# Tuning a nanobody against a KilA-N domain protein

The target is a KilA-N DNA-binding domain-containing protein from an unclassified Candidatus Omnitrophota organism, and the sequence used here may be just one domain of it.

Target sequence: MLREDKVIEKIIMKDGKLAISAKDLAGLYKVDESTVVGVIEQKENDFPADFAIKDRDGYFLTESGVAIMLSFLNSDYIAQVNIMALRIFRRIRELFSEYDNGLSAKMIELERKIDGSKDMTSKH

The binder is a 113-residue nanobody (VHH), starting from: EVQLVESGGGVVQPGGSLRLSCVASRIDVEDYRMAWYRQTPGNQRDWLATITSSGSLYYADSVKGRFTVSRDNAKNTVYLQMNSLRPEDTALYYCRDYDRGYWGQGTLVTVSS

Predicted complex (target, then binder):
Amino acid sequence: MLREDKVIEKIIMKDGKLAISAKDLAGLYKVDESTVVGVIEQKENDFPADFAIKDRDGYFLTESGVAIMLSFLNSDYIAQVNIMALRIFRRIRELFSEYDNGLSAKMIELERKIDGSKDMTSKH
Amino acid sequence: EVQLVESGGGVVQPGGSLRLSCVASRIDVEDYRMAWYRQTPGNQRDWLATITSSGSLYYADSVKGRFTVSRDNAKNTVYLQMNSLRPEDTALYYCRDYDRGYWGQGTLVTVSS
């Protein structure tokens, strides 16, 4: 049975977006990496840059890329993996939003203390 | 402007082999993701194989074990070694710089007795 902690550790920050490598996603799906890469290569109109990040050495799927992958790799097992992965993507994104809001509020408070300024909303 | 020139196509019997070449100009093939595709009349181009700048290799299931992509950086050339050819491999074969979207003109492979 696939565990959430195994999925969480595969999600990384790539070019400012949460993503999973095609290698790691293929491992979760229990398919060859070429199977995942082949979908991206064959269906490139379905994988614009905000769905699949391609660098010199590899392929990465954003949350959107993982979401549409099921349209091309259809099995009950892969569907279960995708549901878990997408829930984890959402959870991590929510945690980053909570952290970023907290840091912004603290920065606004610190700046107000130092110079008496009360307007820091333009910085966000 | 980037140019990709495929060669090595021809007529071959089932079970035969061919080696396709793709010579690039104005880019170094080692710096980009290079791929092979093929196309039959009335159909979309089908992805076959990719070699990344780091040398990682990816193959479509239909050709895995029969086709091998490689490159020779000194000759600025990407190769597709095609073995155990079948009549369904008959197609126009294209080299592509996937990162920049450039296509070659294609080379025709015909597998027929």
């Amino acid at each position: 049975m696939l565990r959430e902690d195994k999925v969480i550790e595969k999600i990384i920050m790539k070019d400012g977006k949460l993503a999973i490598s095609a290698k790691d996603l293929a491992g979760l799906y229990k398919v060859d990496e070429s199977t995942v890469v082949g979908v991206i290569e064959q269906k490139e109109n379905d994988f614009p840059a905000d769905f699949a990040i391609k660098d010199r050495d590899g392929y990465f799927l954003t949350e959107s890329g993982v979401a549409i992958m099921l349209s091309f790799l259809n099995s009950d097992y892969i569907a279960q993996v995708n549901i878990m992965a997408l829930r984890i993507f959402r959870r991590i994104r929510e945690l980053f939003s909570e952290y970023d809001n907290g840091l912004s509020a603290k920065m606004i408070e610190l700046e107000r203390k130092i110079d008496g300024s009360k307007d820091m909303t333009s910085k966000h | 402007e980037v140019q990709l020139v495929e060669s090595g196509g021809g007529v071959v019997q089932p079970g035969g082999s061919l080696r396709l070449s793709c010579v690039a100009s104005r880019i170094d093939v080692e710096d980009y993701r290079m791929a092979w595709y093929r196309q039959t009349p009335g159909n979309q181009r089908d992805w076959l194989a990719t070699i990344t700048s780091s040398g990682s290799l990816y193959y479509a299931d239909s050709v895995k074990g029969r086709f091998t992509v490689s490159r020779d950086n000194a000759k600025n050339t990407v190769y597709l070694q095609m073995n155990s050819l079948r009549p369904e491999d008959t197609a126009l074969y294209y080299c592509r710089d996937y990162d920049r979207g450039y296509w070659g003109q294609g080379t025709l492979v015909t597998v027929s007795s």

The site on the target takes in a helical face (E33, S34, V37, G38, I40, E41, Q42 and E44), the loop residue D32 just before it, and a strand-loop-strand segment from K54 to Y59. Numbering runs sequentially along each chain and follows no antibody scheme.

Nothing here has been tested at the bench: the structures and the effects on binding are all computed. Each candidate is made from the best design so far and compared with it.

## 1. Y58R

The Y58R mutant shows greatly diminished predicted binding. The binder's Y58, in CDR2, hydrogen-bonds to the target's E33 and lies against its E33, S34, V37 and Y59. With arginine there, no reliable binding pose emerges. A positive charge near E33 looks reasonable, but a flexible, charged chain is probably a poor substitute for a ring that bridges helix and strand.

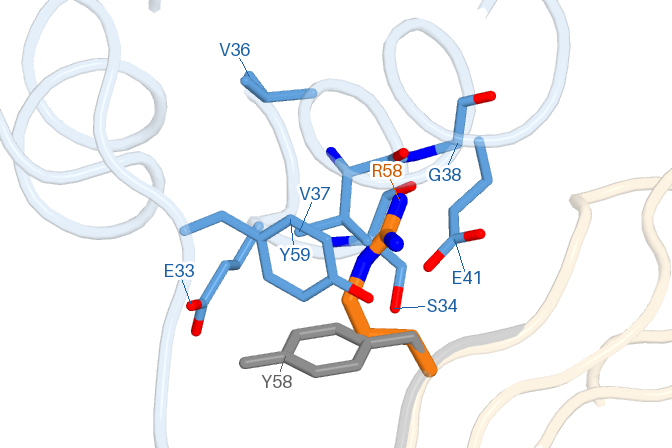
Y58R laid onto the earlier design's pose, with the old side chain gray, the new one orange, and target residues including E33, S34, V37 and Y59 blue. Dashes in these pictures mark polar contacts in a single prediction; the description keeps to bonds found in a majority of the models.

## 2. T50Y+S53Q

Following T50Y+S53Q, the complex is predicted to be far less stable. In the starting CDR2, T50 hydrogen-bonds to the target's E41, while S53 rests on the target's R56 and bonds to its backbone. The variant cannot be placed with confidence. Both replacements are larger, so crowding is plausible, but either could be responsible.

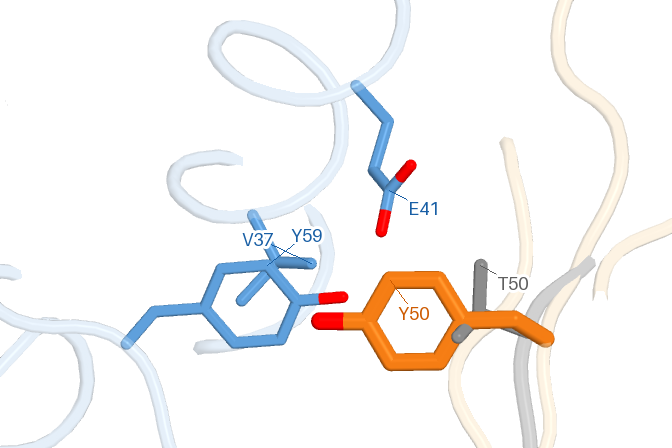
T50Y superimposed on the earlier pose, with target residues V37, E41 and Y59.

## 3. Y58G

Here's what Y58G does to this binder: it sharply lowers predicted affinity. Glycine removes both the ring that covers the target's V37 and the hydroxyl available to its E33, and no convincing complex forms. Since this change adds neither bulk nor charge, it suggests that losing the tyrosine is costly in itself.

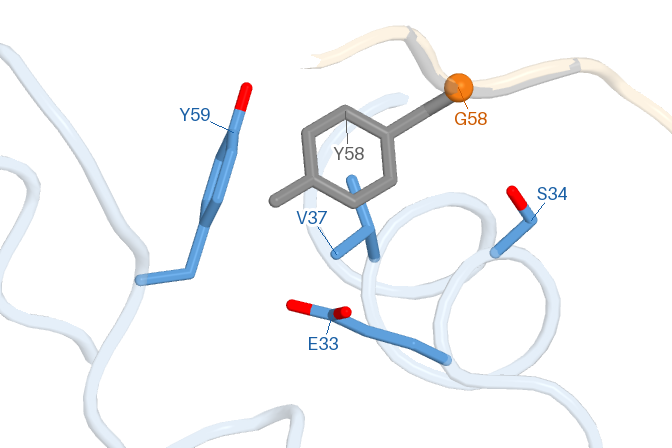
Y58G laid onto the earlier pose beside the target's E33, S34, V37 and Y59.

## 4. L57T

In the L57T mutant, predicted binding is essentially preserved. Leucine and threonine alike only graze the target's S34 from this CDR2 position, which probably explains the tolerance. A hydrogen bond from the binder's S54 to the target's D57 drops out at no clear cost. With nothing gained, the starting design stays.

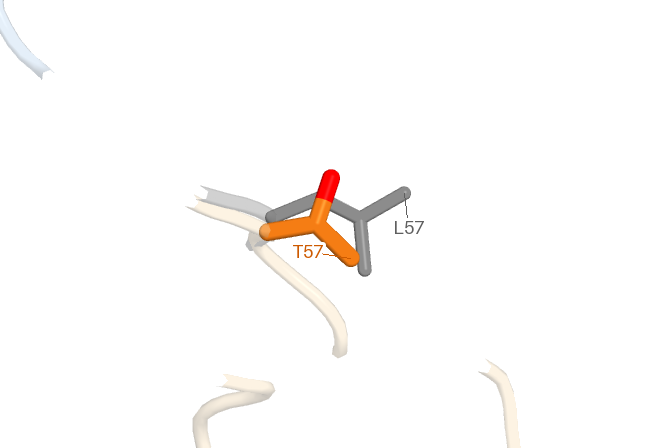
L57T in close-up, with no target residue near enough to be drawn.

## 5. T50I+Y98W

After T50I+Y98W, the modelled complex is much less stable. Isoleucine lacks the hydroxyl that T50 offers to the target's E41. In CDR3, tryptophan puts a larger ring where Y98 sits against the target's E41, E44 and K54. Either might do the damage, and the resulting pose is too uncertain to tell them apart.

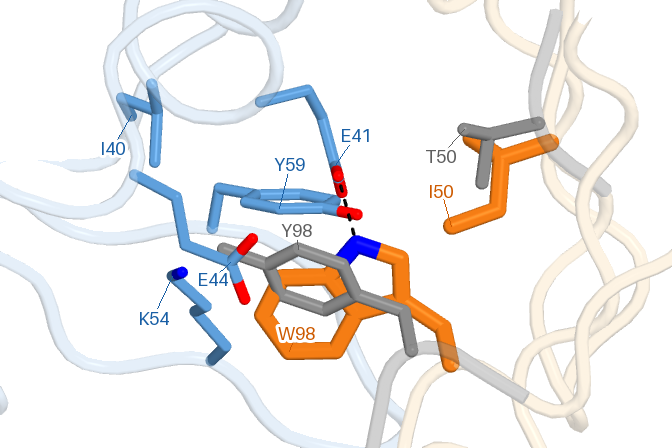
T50I+Y98W with the target's I40, E41, E44, K54 and Y59.

## 6. D31Y+Y59H

The effect of D31Y+Y59H on this binder is a steep drop in predicted affinity. D31 in CDR1 only brushes the target's R56, and the binder's Y59 in CDR2 bonds to the target's S34 through its backbone, which histidine could also do. Even so, the variant has no dependable pose. The old contacts don't explain this one.

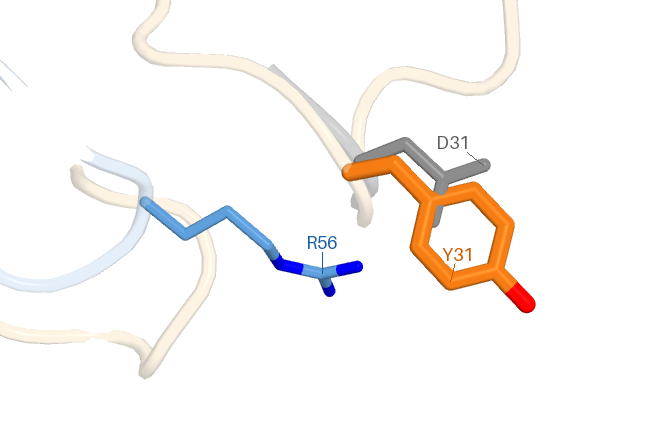
D31Y overlaid on the earlier pose, next to the target's R56.

## 7. T52W

With the T52W mutant, computed binding is greatly diminished. T52 in CDR2 makes only glancing contact with the target's R56 and Y59, and tryptophan leaves the binder without a well-defined placement. Light contact need not mean spare room: the indole may not fit, or threonine may help to shape the binder's loop.

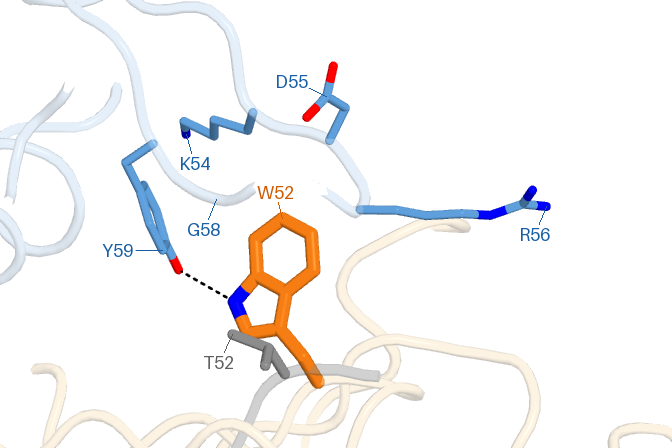
T52W beside target residues K54, D55, R56, G58 and Y59.

## 8. Y58N

Following Y58N, the complex is expected to be far less stable. Asparagine could in principle hydrogen-bond to the target's E33, but it has neither tyrosine's reach nor its broad face for the target's S34, V37 and Y59. As with arginine and glycine, no trustworthy pose results, so polarity alone seems insufficient here.

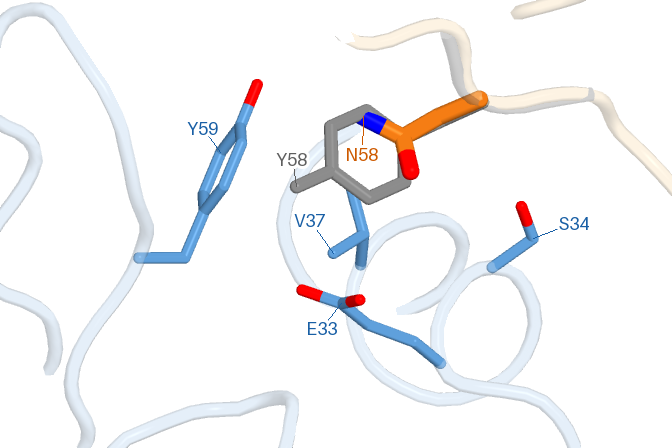
Y58N placed on the earlier pose, with the target's E33, S34, V37 and Y59.

## 9. Y59R

Here's what Y59R does: it leaves predicted affinity about where it was. The binder's residue 59 keeps its backbone hydrogen bond to the target's S34, as you might expect of a contact that needs no particular side chain. Elsewhere, the binder's R33 loses its bond to the target's Y59, and the binder's D61 comes near the similarly negative target D32. The change is not kept.

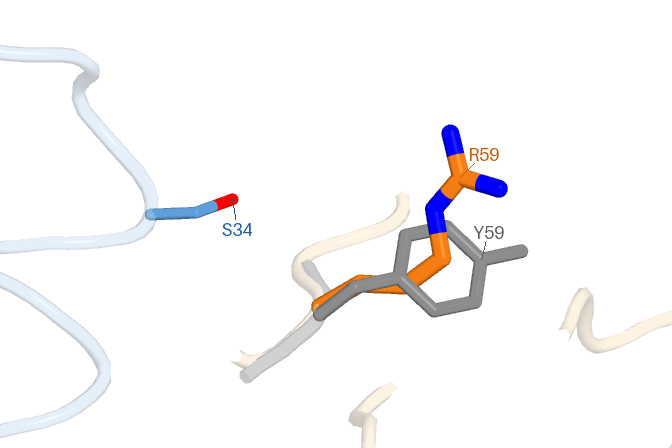
The binder's Y59R change next to the target's S34.

## 10. E30Y+T52S

The E30Y+T52S mutant has much weaker predicted binding. E30 in CDR1 hardly reaches the target's R56, and T52 only skims the target's R56 and Y59, yet the variant finds no reliable pose. Those contacts offer little explanation. A loop-shaping role for threonine would fit both this and T52W, but E30Y could equally be the cause.

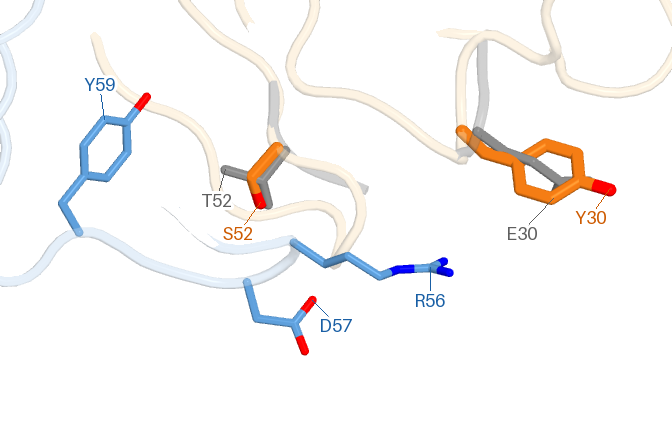
E30Y+T52S laid onto the earlier pose, with target residues R56, D57 and Y59.

## 11. S54G

Following S54G, the complex is predicted to be more stable. The binder's S54 touches and hydrogen-bonds to the target's D57. Glycine instead uses its main chain to bond to D57 and to the backbone of the target's R56, and the binder's S56 gains a bond to the D57 backbone.

Glycine allows backbone angles that other residues find difficult, which probably lets CDR2 fit the target's loop more closely. The gain comes despite the binder's D61 approaching the like charge of the target's D32. S54G is carried forward as the best design so far.

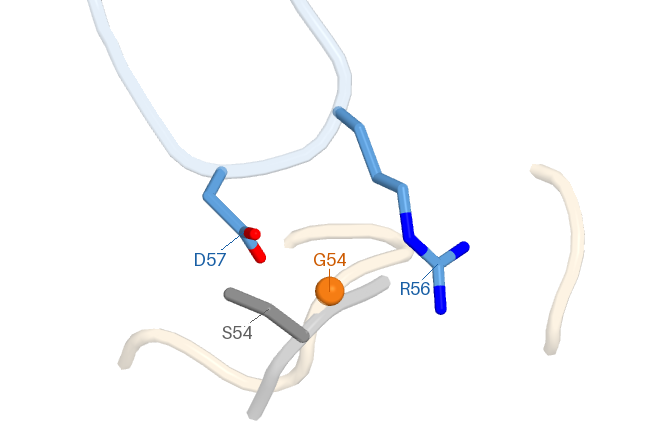
S54G with the target's R56 and D57.

## 12. Y58L+R96Y

What Y58L+R96Y does to this binder is cut its predicted affinity severely. Leucine is hydrophobic but cannot supply Y58's hydrogen bond to the target's E33, and tyrosine cannot replace the salt bridge from R96 in CDR3 to the target's E44. No credible pose remains, and the cost can't be divided between the changes.

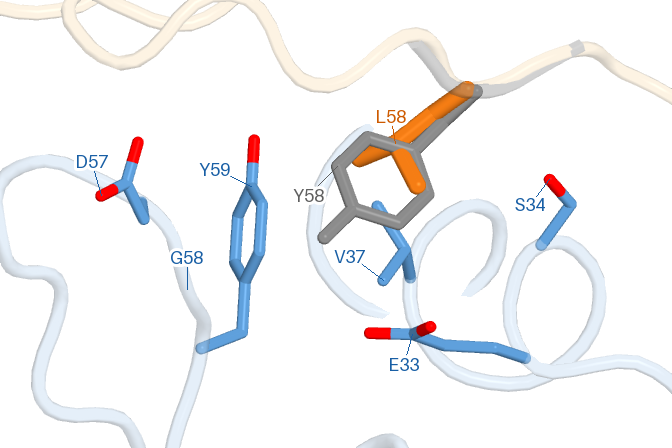
Y58L superimposed on the earlier pose, among the target's E33, S34, V37, D57, G58 and Y59.

## 13. R33Y

In the R33Y mutant, predicted binding is roughly preserved. R33 in CDR1 lies against the target's K54 and Y59, bonding to that tyrosine and to the D55 backbone. Y33 keeps the packing, extends it to D55, and bonds to the backbone of the target's D55 and G58.

Framework residues Q44, D46 and W47 gain contacts with the target's E44, Q42 and V37, respectively. However, the binder's R96 and Y98 lose their salt bridge and packing with E44, and its Y58 comes off the target's S34. Gains and losses appear to cancel, and R33 stays.

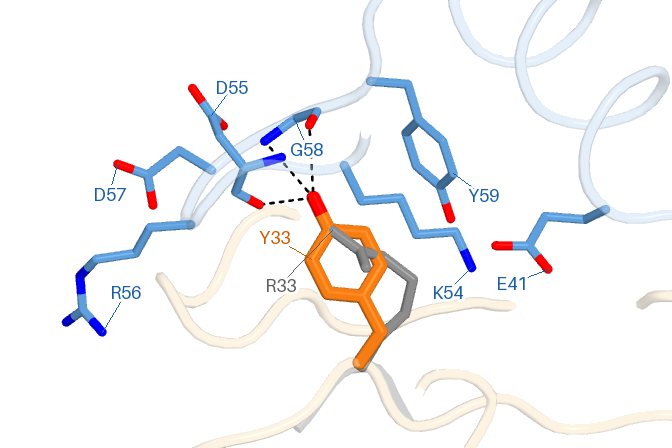
R33Y with target residues E41 and K54 through Y59.

## 14. S53P+Y98R

After S53P+Y98R, the modelled complex is far more stable. Where Y98 simply rests against the target's E41, E44 and K54, R98 forms salt bridges with E41 and E44, still packs against E41, and bonds to the backbone of the target's I40. A positive side chain suits this acidic patch, apparently enough to offset the target's K54 nearby.

In CDR2, S53's bond to the target's R56 backbone gives way to a proline that leans on R56 and bonds to it through its own main chain. The binder's T52 also gains contact with the target's D57. Proline may stiffen the turn beside G54, though neither change is tested alone, so the credit belongs to the pair. Both join S54G in the best design so far.

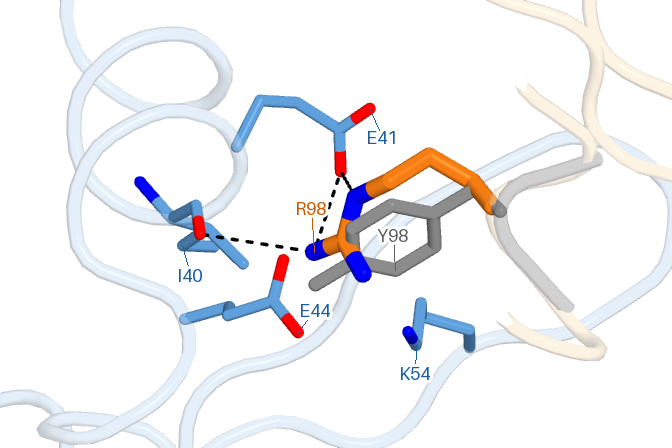
Y98R with the target's I40, E41, E44 and K54.

## 15. S56F

Here's what S56F does to the binder: it greatly lowers predicted affinity. S56 in CDR2 hydrogen-bonds to the backbone of the target's D57. Phenylalanine has no hydroxyl and brings a large ring to a spot where the loops run close together, which may be why the complex no longer takes a clear shape.

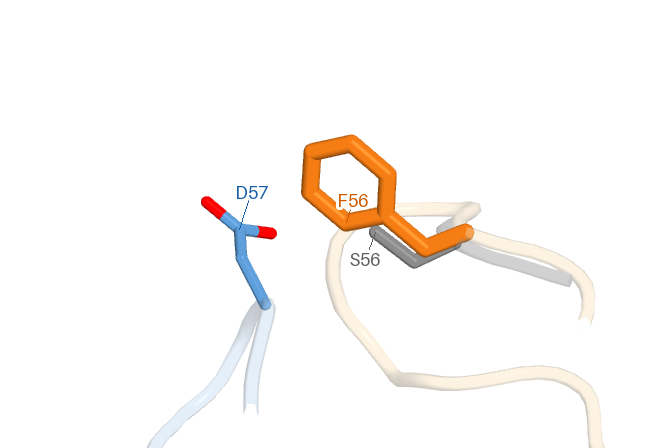
S56F overlaid on the earlier pose beside the target's D57.

## 16. R33K+Y58I

The R33K+Y58I mutant shows greatly diminished computed binding. Lysine keeps R33's charge but offers fewer ways to hydrogen-bond to the target's D55 and Y59. Isoleucine removes the binder's Y58, which by now bonds to the target's D57 backbone as well as to E33. The pose becomes unreliable, as with every earlier replacement of Y58, although R33K may contribute.

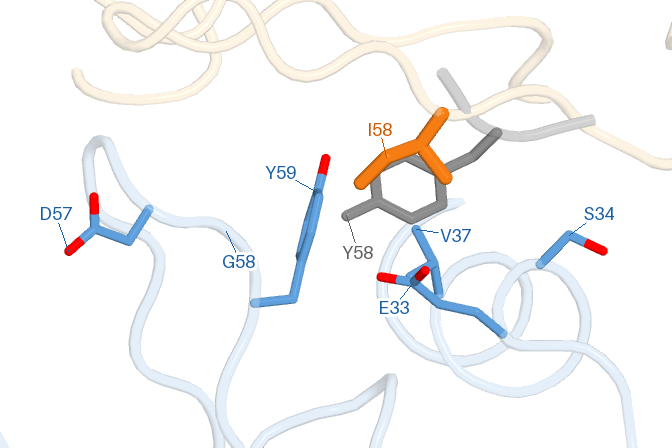
Y58I with target residues E33, S34, V37, D57, G58 and Y59.

## 17. R33Y

Following R33Y, now on top of S53P+S54G+Y98R, the complex is predicted to be more stable. Arginine packs against the target's K54 and Y59, whereas tyrosine also covers D55 and G58 and bonds to the backbone of D55, G58 and Y59. The binder's T50 and D99 settle against the target's E41 and K54, respectively, and its R98 bonds to the target's Y59. Packing is lost between binder T52 and target D57, and between binder Y58 and target Y59.

The same change makes little difference in candidate 13. This time the salt bridges to the target's E44 survive, so the binder plausibly gets tyrosine's fit without loosening CDR3. R33Y is carried forward.

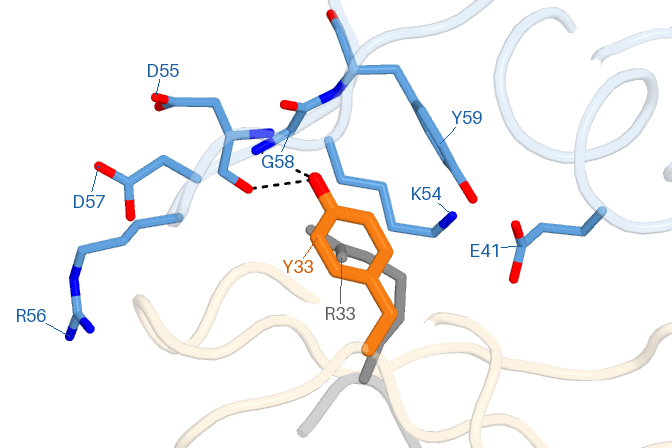
R33Y beside the target's E41, K54, D55, R56, D57, G58 and Y59.

## 18. Y33K+D99S

Here's what Y33K+D99S does: it lowers predicted affinity. K33 still bonds to the backbone of the target's D55 and G58 and touches its D57 and Y59, but the ring's packing against K54, D55 and G58 is gone. In CDR3, S99 makes no lasting contact where D99 meets the target's K54.

The binder's T52 and G54 also lose their bonds to the target's R56 backbone. New contacts, including a salt bridge from the binder's D31 to R56, apparently fail to compensate. Either change may be at fault, and neither is kept.

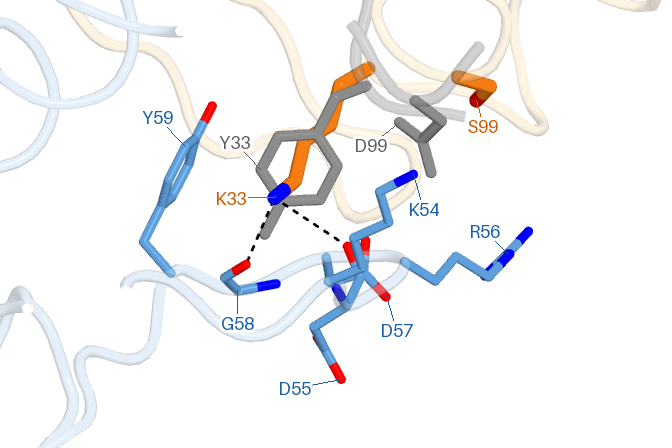
Y33K+D99S with target residues K54 through Y59.

## The resulting design and what the target wants

The overall best is candidate 17, R33Y+S53P+S54G+Y98R. It is predicted to bind far better than the starting design, and its interface is modelled with confidence.

Final sequence: EVQLVESGGGVVQPGGSLRLSCVASRIDVEDYYMAWYRQTPGNQRDWLATITPGGSLYYADSVKGRFTVSRDNAKNTVYLQMNSLRPEDTALYYCRDRDRGYWGQGTLVTVSS

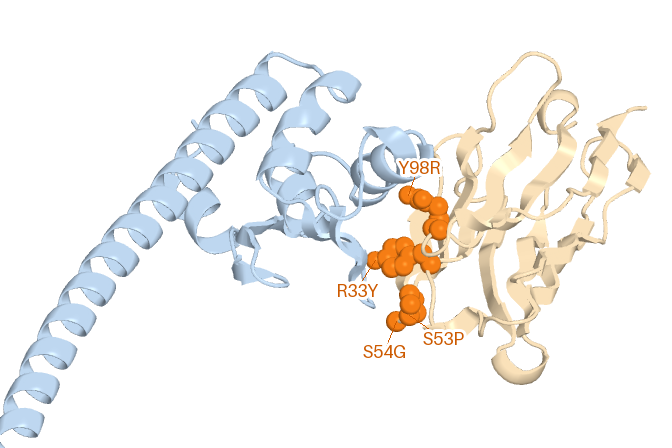
The whole final complex, with the target pale blue, the binder pale orange, and the side chains that differ from the start as orange spheres.

The predictions favor tyrosine at binder position 58, lying across the target's E33, S34 and V37. They favor arginines at 96 and 98, facing the acidic patch of the target's E41 and E44, though the evidence for each comes from paired changes. Position 33 does best with a tyrosine against the target's K54 to Y59 segment, an advantage seen only once P53 and R98 are present.

Along the target's R56 and D57, the preferred CDR2 is compact, with T52, P53, G54 and S56 making hydrogen bonds that involve the main chain. Nearby, the binder's small, polar T50 meets the target's E41. Framework residues Y37, R45 and W47 hold the target's helix around E41 and Q42, and the binder's K64 pairs with the target's D32, but no candidate tests these.

The predictions argue against replacing Y58 or putting large rings at 52 and 56, and they suggest caution over bulk at 50. L57T and Y59R are tolerated without gain. Overall, the modelled target wants aromatic cover on its helix and strands, positive charge at E41 and E44, and a close backbone fit at its loop.